# Fitting a nanobody to a Listeria acyl carrier protein

How do you grip a surface where greasy side chains, small hydroxyl groups and lysines sit side by side? That is the problem posed by this largely helical patch of a Listeria acyl carrier protein. A binder has to cover the nonpolar parts while replacing the water it strips from the polar ones.

The target sequence is: MDNLKGQQVFLTLKEFIVDIIGEDVAEFIEIAPSSRFVQDLEMDSIQIVVFAEKVKKEYDMSTKFVGWISKKSMRKIMNMTVGDVVEFIVHKQ

The starting nanobody is: QVQLVESGGGLVQAGDSLRLSCAASGLAFSNAVMGWFRQAPGREREFVASINSDGIIFYGTDSVKGRFAISRDNAKNTMYLQMNSLKPEDTAVYYCAALDDSSDSDDWQYWGQGTQVTVSS

Structure prediction before any mutation:
Amino acid sequence: MDNLKGQQVFLTLKEFIVDIIGEDVAEFIEIAPSSRFVQDLEMDSIQIVVFAEKVKKEYDMSTKFVGWISKKSMRKIMNMTVGDVVEFIVHKQ
Amino acid sequence: QVQLVESGGGLVQAGDSLRLSCAASGLAFSNAVMGWFRQAPGREREFVASINSDGIIFYGTDSVKGRFAISRDNAKNTMYLQMNSLKPEDTAVYYCAALDDSSDSDDWQYWGQGTQVTVSS
């Protein structure tokens, strides 16, 4: 079954990531649902927080997104993908 | 009953430091994610910092990184926010919040009443 809502959310998140890392950097990095924020996109903690604030603003996610992030172990943070955030937005808001 | 009580707020000059405390009772504190939020007049409440049960820390905005330090003392059921090099834009009511790590909810479950921090230029 097509996941058209998830595809639209992904494209929005991709735009946020490009804004944060810069268009020059984005030319040389694949941004896909499987991309990991830390290990593949090389985002630092400040950039991840900026991303989270863009998500909160766009999807009206009050404090829930930061609560979801703040519960995670270091291992889960290191392995978190863009697709994980898409799934959170689609299914848990 | 769960209670979170903030203290340490006040009126200070730009460049000063303050240390906020959040005393928790009625909570399995060592298993909780603890956090600080703040709200300035006419603005939405914003995330400042969190520290989970494993000691993993997140900071909310890049403007507070490097100036604020969150910590916790599980023996005292207390969380702290050390705020250095304060600026007028840090003026806000600061809220302590808690989230039970074992809960299925990702929303913050418990909130303190807030403590006022005012930074004059």
């Amino acid at each position: 079954m097509d996941n058209l809502k998830g595809q639209q959310v992904f494209l929005t998140l991709k735009e946020f990531i490009v804004d944060i890392i810069g268009e020059d950097v984005a030319e040389f990095i694949e941004i896909a649902p499987s991309s990991r924020f830390v290990q593949d996109l090389e985002m630092d903690s400040i950039q991840i927080v900026v991303f989270a604030e863009k998500v909160k603003k766009e999807y009206d996610m009050s404090t829930k997104f930061v609560g979801w992030i703040s519960k995670k172990s270091m291992r889960k943070i290191m392995n978190m993908t863009v697709g994980d955030v898409v799934e959170f937005i689609v299914h848990k808001q | 009953q769960v209670q979170l009580v903030e203290s340490g707020g006040g009126l200070v000059q730009a460049g000063d430091s303050l240390r906020l405390s959040c005393a928790a009772s009625g909570l399995a504190f060592s298993n909780a994610v603890m956090g600080w939020f703040r709200q300035a007049p006419g603005r939405e409440r914003e995330f400042v910092a969190s520290i989970n049960s494993d000691g993993i820390i997140f900071y909310g905005t890049d403007s507070v990184k490097g100036r604020f330090a969150i910590s916790r003392d599980n023996a005292k059921n207390t969380m702290y926010l050390q705020m250095n090099s304060l600026k007028p834009e840090d003026t806000a009511v600061y809220y302590c919040a808690a989230l039970d790590d074992s809960s299925d909810s990702d929303d913050w479950q418990y909130w303190g009443q807030g403590t006022q921090v005012t930074v004059s230029s």

Numbering is sequential along each chain, not by an antibody scheme. All structures, and all verdicts on whether a mutation helps binding, come from computation rather than measurement. Each design is compared with the parent sequence, meaning the best one so far.

## 1. V33P and S50N

With V33P in CDR1 and S50N in CDR2, predicted binding is weaker. In the parent, Val33 rests against the target's Ser70 and Lys71, while Ser50 hydrogen-bonds to Ser70. The mutant has no reliable docked structure. Proline's backbone restrictions or asparagine's extra bulk could disturb this shared contact.

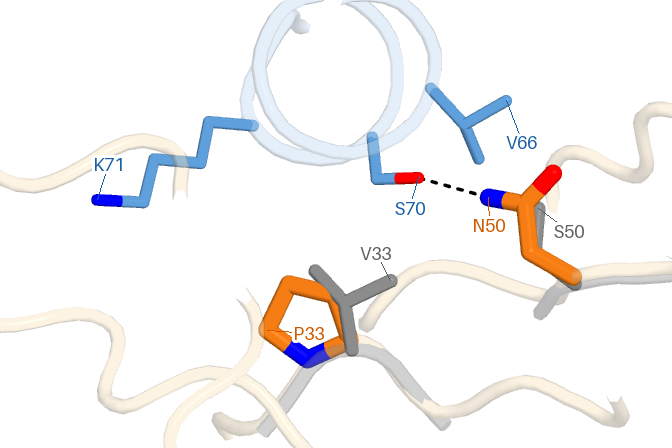
V33P and S50N near target Ser70 and Lys71, with old side chains gray, new ones orange and target residues blue. These views use one predicted model apiece and draw its polar contacts as dashes; some don't hold up in repeat predictions, and the text doesn't count them.

## 2. S105T and D106M

The predicted effect of S105T plus D106M, both in CDR3, is negative. Ser105 binds the target's Lys71 through its backbone, and Asp106 forms a salt bridge to that lysine while touching Trp68. Methionine cannot keep the salt bridge, and threonine's branching may strain the loop, but the new arrangement is uncertain.

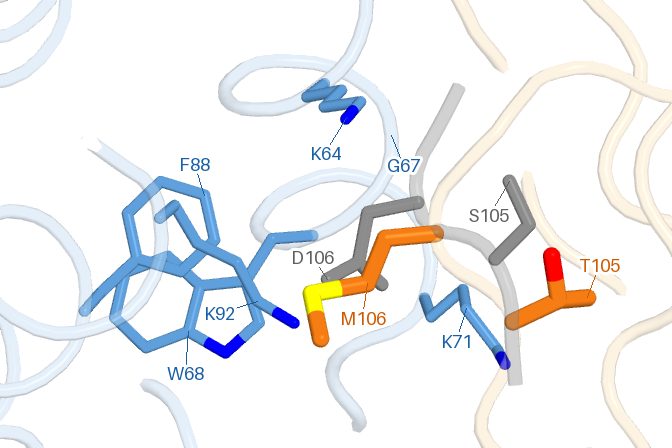
D106M and S105T beside target Trp68 and Lys71.

## 3. F58R and S103I

Combining F58R with S103I makes predicted affinity decrease sharply, leaving no dependable pose. Phe58 in CDR2 covers the target's Ile69, Ser70 and Ile77, a mostly nonpolar spot that probably suits a charge poorly. Ser103 reaches Lys71 through its backbone, so isoleucine might interfere by reshaping CDR3.

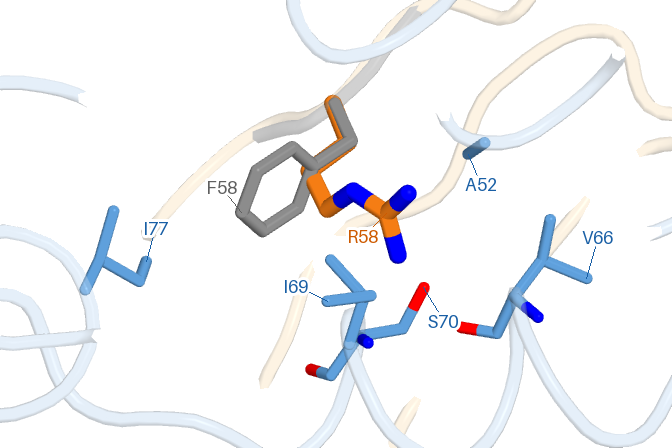
F58R overlaid on the parent's pose, near target Ile69, Ser70 and Ile77.

## 4. F58L, D106Y and W108Y

The design carrying F58L, D106Y and W108Y is predicted to bind more tightly. Leu58 keeps the target's Ile69 and Ser70 but lets go of Ile77. Position 106 trades its salt bridge for broader packing, with tyrosine against Lys64, Trp68, Lys71 and Phe88. An aromatic ring plausibly fits here because lysine stems, like the neighboring rings, are nonpolar.

Trp108 lay across the target's Thr63, Gly67 and Ser70 and hydrogen-bonded to the Thr63 backbone. Tyr108 instead bonds to Ser70 and, through its own backbone, to Thr63. Elsewhere, the nanobody's Phe47 picks up Val49, Asn52 and Asp107 gain bonds to the backbones of Ser70 and Thr63 respectively, and Asp62 loses Ile46. Credit cannot be divided among the mutations, and all three enter the parent sequence.

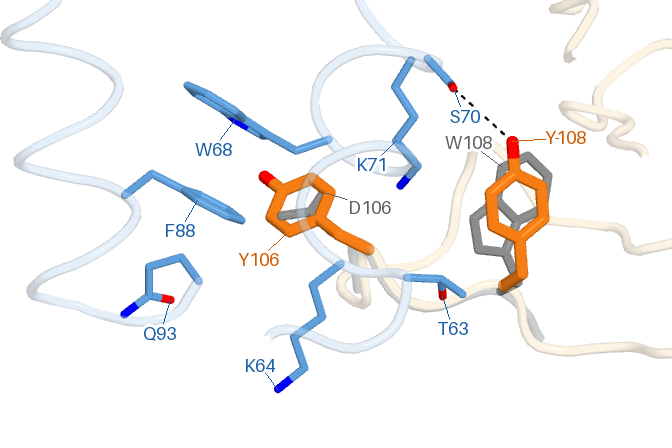
D106Y and W108Y with target Thr63, Lys64, Trp68, Ser70, Lys71 and Phe88.

## 5. N52Y and Y108K

N52Y together with Y108K has a strongly negative predicted effect. Asn52 hydrogen-bonds to the target backbone at Ser70 and Lys72, a job that a bulky ring may do badly. Lys108 replaces the tyrosine bonded to Ser70 and adds positive charge facing a lysine-rich helix. Both explanations are tentative, since the complex cannot be placed reliably.

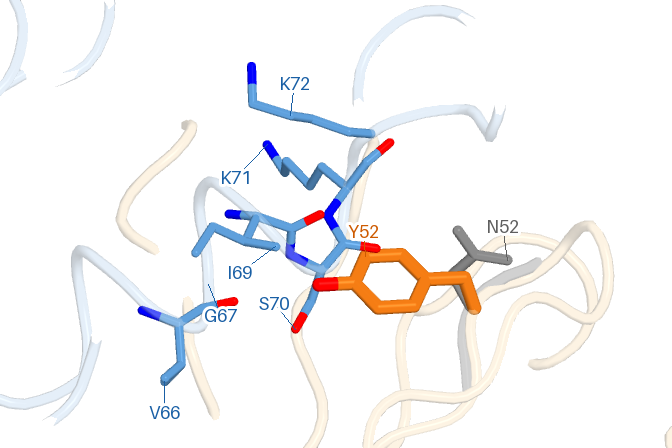
N52Y superimposed on the parent's pose, near target Ser70, Lys71 and Lys72.

## 6. L58F and Y108N

L58F with Y108N leaves predicted binding about unchanged. However, the nanobody docks differently. Position 58 leaves the target's Ile69 and Ser70 for Leu11, and position 108 gives up Thr63 and Ser70 to graze Lys5. The tie therefore says little about how these residues fit the original site, and the parent is retained.

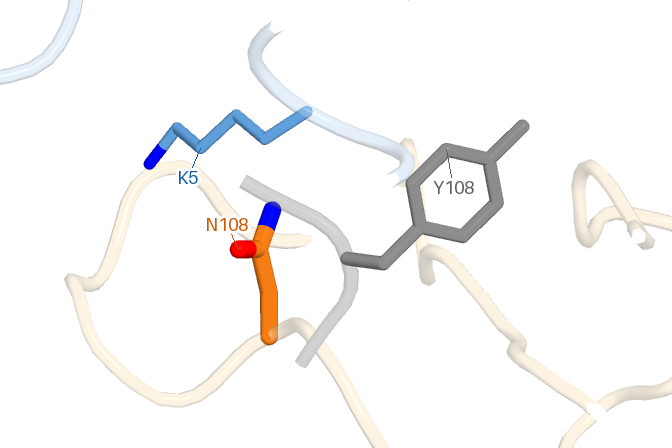
Y108N near target Lys5, with the parent nanobody laid onto the new pose.

## 7. L99A and Y106D

Predicted affinity falls steeply with L99A and Y106D. Leu99 in CDR3 sits against the target's Gly67 and Lys71, filling space that alanine probably leaves empty. Asp106 restores the starting residue at the expense of the tyrosine ring. No convincing complex emerges, so any recovery of the old salt bridge is unknown.

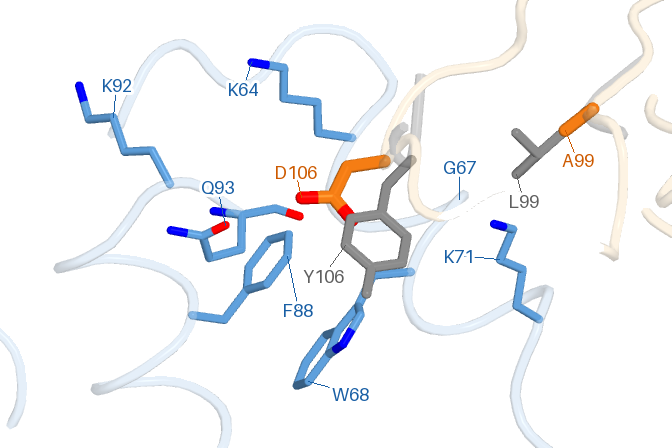
Y106D and L99A placed on the parent's pose, facing target Gly67, Trp68, Lys71 and Phe88.

## 8. L58S and D107W

The L58S, D107W design is predicted to bind much more weakly, and its docking is unresolved. Serine offers little to replace Leu58's packing on the target's Ile69. Asp107 hydrogen-bonds to Thr63 and to the backbone of Thr63 and Lys64, and tryptophan is unlikely to reproduce that compact network.

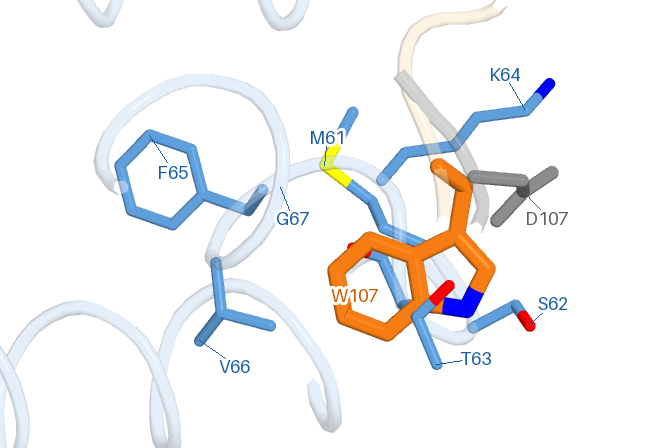
D107W mapped onto the parent's pose, beside target Ser62, Thr63 and Lys64.

## 9. I56Y, L58Q and Y106V

For I56Y, L58Q and Y106V together, predicted binding is far weaker. This enlarges the CDR2 residue touching the target's Met74, puts a polar amide where leucine meets Ile69, and shortens the side chain spanning Trp68 and Phe88. Any of these could matter, and there is no trustworthy structure to consult.

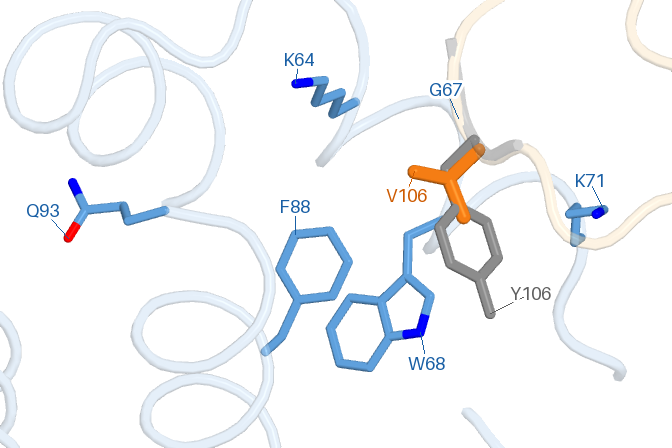
Y106V near target Lys64, Trp68, Lys71 and Phe88.

## 10. N52D and Y106L

N52D paired with Y106L decreases predicted affinity greatly. Aspartate resembles Asn52 in shape but cannot donate hydrogen bonds to the target's backbone carbonyls. Leucine remains hydrophobic but lacks Tyr106's reach and flat face. With the binding mode undetermined, either loss is a possible cause.

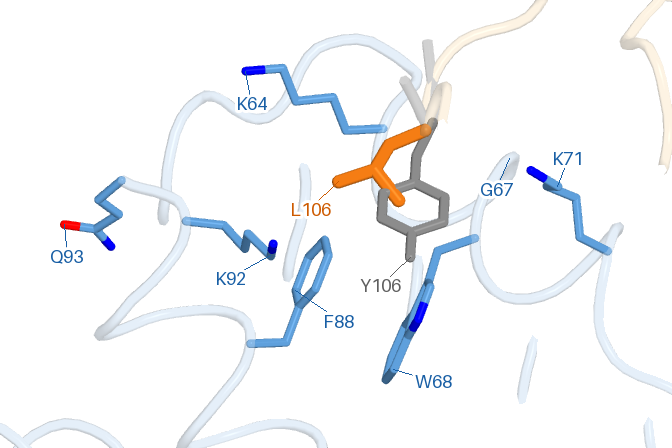
Y106L opposite target Lys64, Trp68, Lys71 and Phe88.

## 11. S50N and D107H

With S50N and D107H, the predicted effect is again strongly negative, with no clear docking. Asn50 replaces the small residue that bonded to the target's Ser70 in the starting design. Histidine is polar, but its ring probably cannot accept hydrogen bonds around Thr63 and Lys64 as Asp107's carboxylate does.

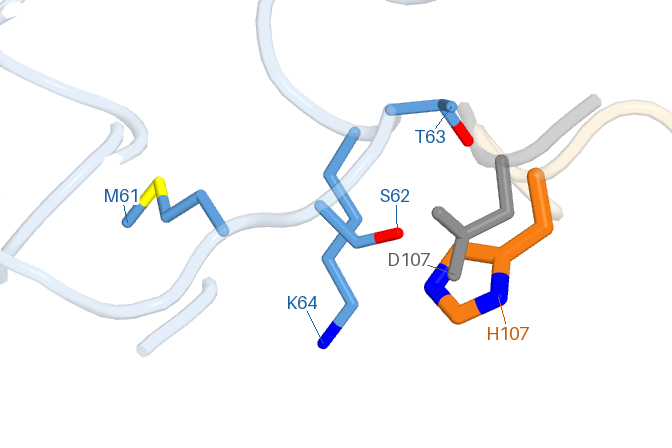
D107H next to target Ser62, Thr63 and Lys64.

## 12. L58F and L99Y

Introducing L58F and L99Y gives much weaker predicted binding and no credible pose. Phenylalanine at 58 contacted the target's Ile69 in the starting design, so suspicion leans toward Tyr99, which may crowd Gly67 and Lys71. The pair is not separated, though.

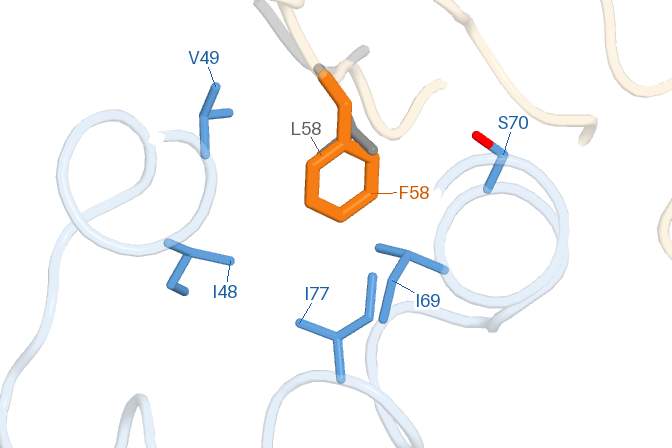
L58F near target Ile69, Ser70 and Ile77.

## 13. L99W and D107Y

L99W plus D107Y is predicted to bind far more weakly. Large rings replace both the leucine against the target's Gly67 and the aspartate bonded to Thr63 and Lys64. Crowding and lost hydrogen bonds are reasonable guesses, although the new contacts cannot be established.

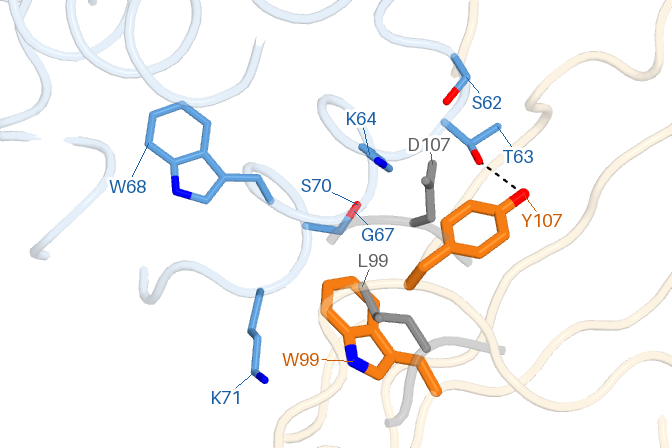
D107Y and L99W along target Thr63, Lys64, Gly67 and Lys71.

## 14. L58D and Y106F

A large decrease in predicted affinity follows L58D and Y106F, and the docking is again uncertain. Phe106 keeps the ring that faces the target's Trp68, dropping only the hydroxyl. Asp58 brings a charge toward Ile69 and seems the likelier problem, but a role for that hydroxyl cannot be excluded.

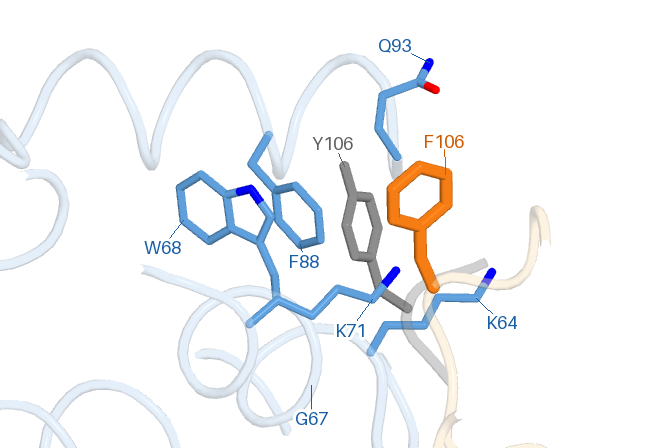
Y106F set onto the parent's pose, near target Trp68, Lys71 and Phe88.

## 15. D54E and S105A

With D54E and S105A, predicted affinity increases. Asp54 in CDR2 has no persistent target contact, whereas the longer glutamate reaches Ser73. Ala105 keeps the backbone hydrogen bond to the target's Lys71, which needs no serine hydroxyl. These modest differences do not reveal which mutation helps, and both join the parent sequence.

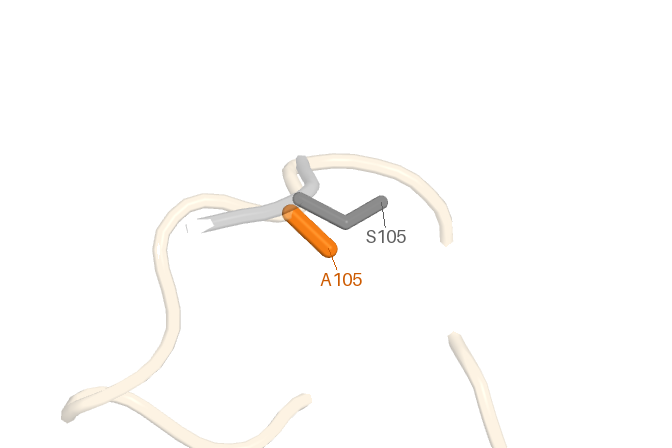
S105A, with no target residue close enough to be drawn.

## 16. I56V and D101E

The predicted effect of I56V and D101E is positive. Ile56 by now touches only the target's Met74, while the smaller valine meets both Ser73 and Met74, perhaps letting CDR2 settle closer. Position 101 in CDR3 just brushes Lys71 before and after, so its contacts explain nothing of the gain. Both mutations are kept.

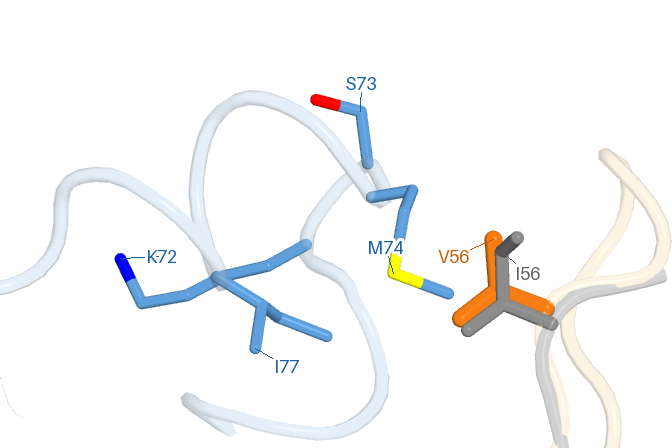
I56V beside target Ser73 and Met74.

## What this target wants

Design 16 is the best overall, combining D54E, I56V, F58L, D101E, S105A, D106Y and W108Y. It is predicted to bind much more tightly than the starting nanobody, with moderate confidence in the modelled interface.

Its sequence is: QVQLVESGGGLVQAGDSLRLSCAASGLAFSNAVMGWFRQAPGREREFVASINSEGVILYGTDSVKGRFAISRDNAKNTMYLQMNSLKPEDTAVYYCAALDESSDAYDYQYWGQGTQVTVSS

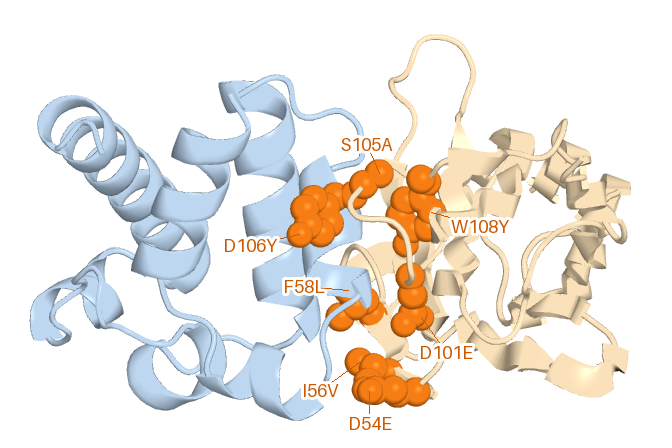
The final complex, with the target pale blue, the nanobody pale orange and mutated side chains as orange spheres.

The predictions favor a CDR3 with tyrosine at 106 across the target's Trp68, Phe88 and nearby lysines, aspartate at 107 bonding to Ser62 through Lys64, and tyrosine at 108 bonding to Thr63 and Ser70. Small residues at 103 and 105 hold Lys71 through their backbones. Asn52 supplies a neutral amide for the target backbone at Ser70 and Lys72.

Around these, the favored design uses moderate-sized aliphatic residues: Val33 and Leu99 against the target's Lys71, Val56 against Met74, and Leu58 against Ile69. The nanobody's framework adds Phe37 and Trp111 on Thr63, and Phe47 on Val49 and Val66.

The predictions argue against polar or charged residues at 58, rings at 107, much larger or smaller residues at 99, and giving up Asn52 or Tyr106. Because every design changes several positions together, these preferences are inferred from combinations.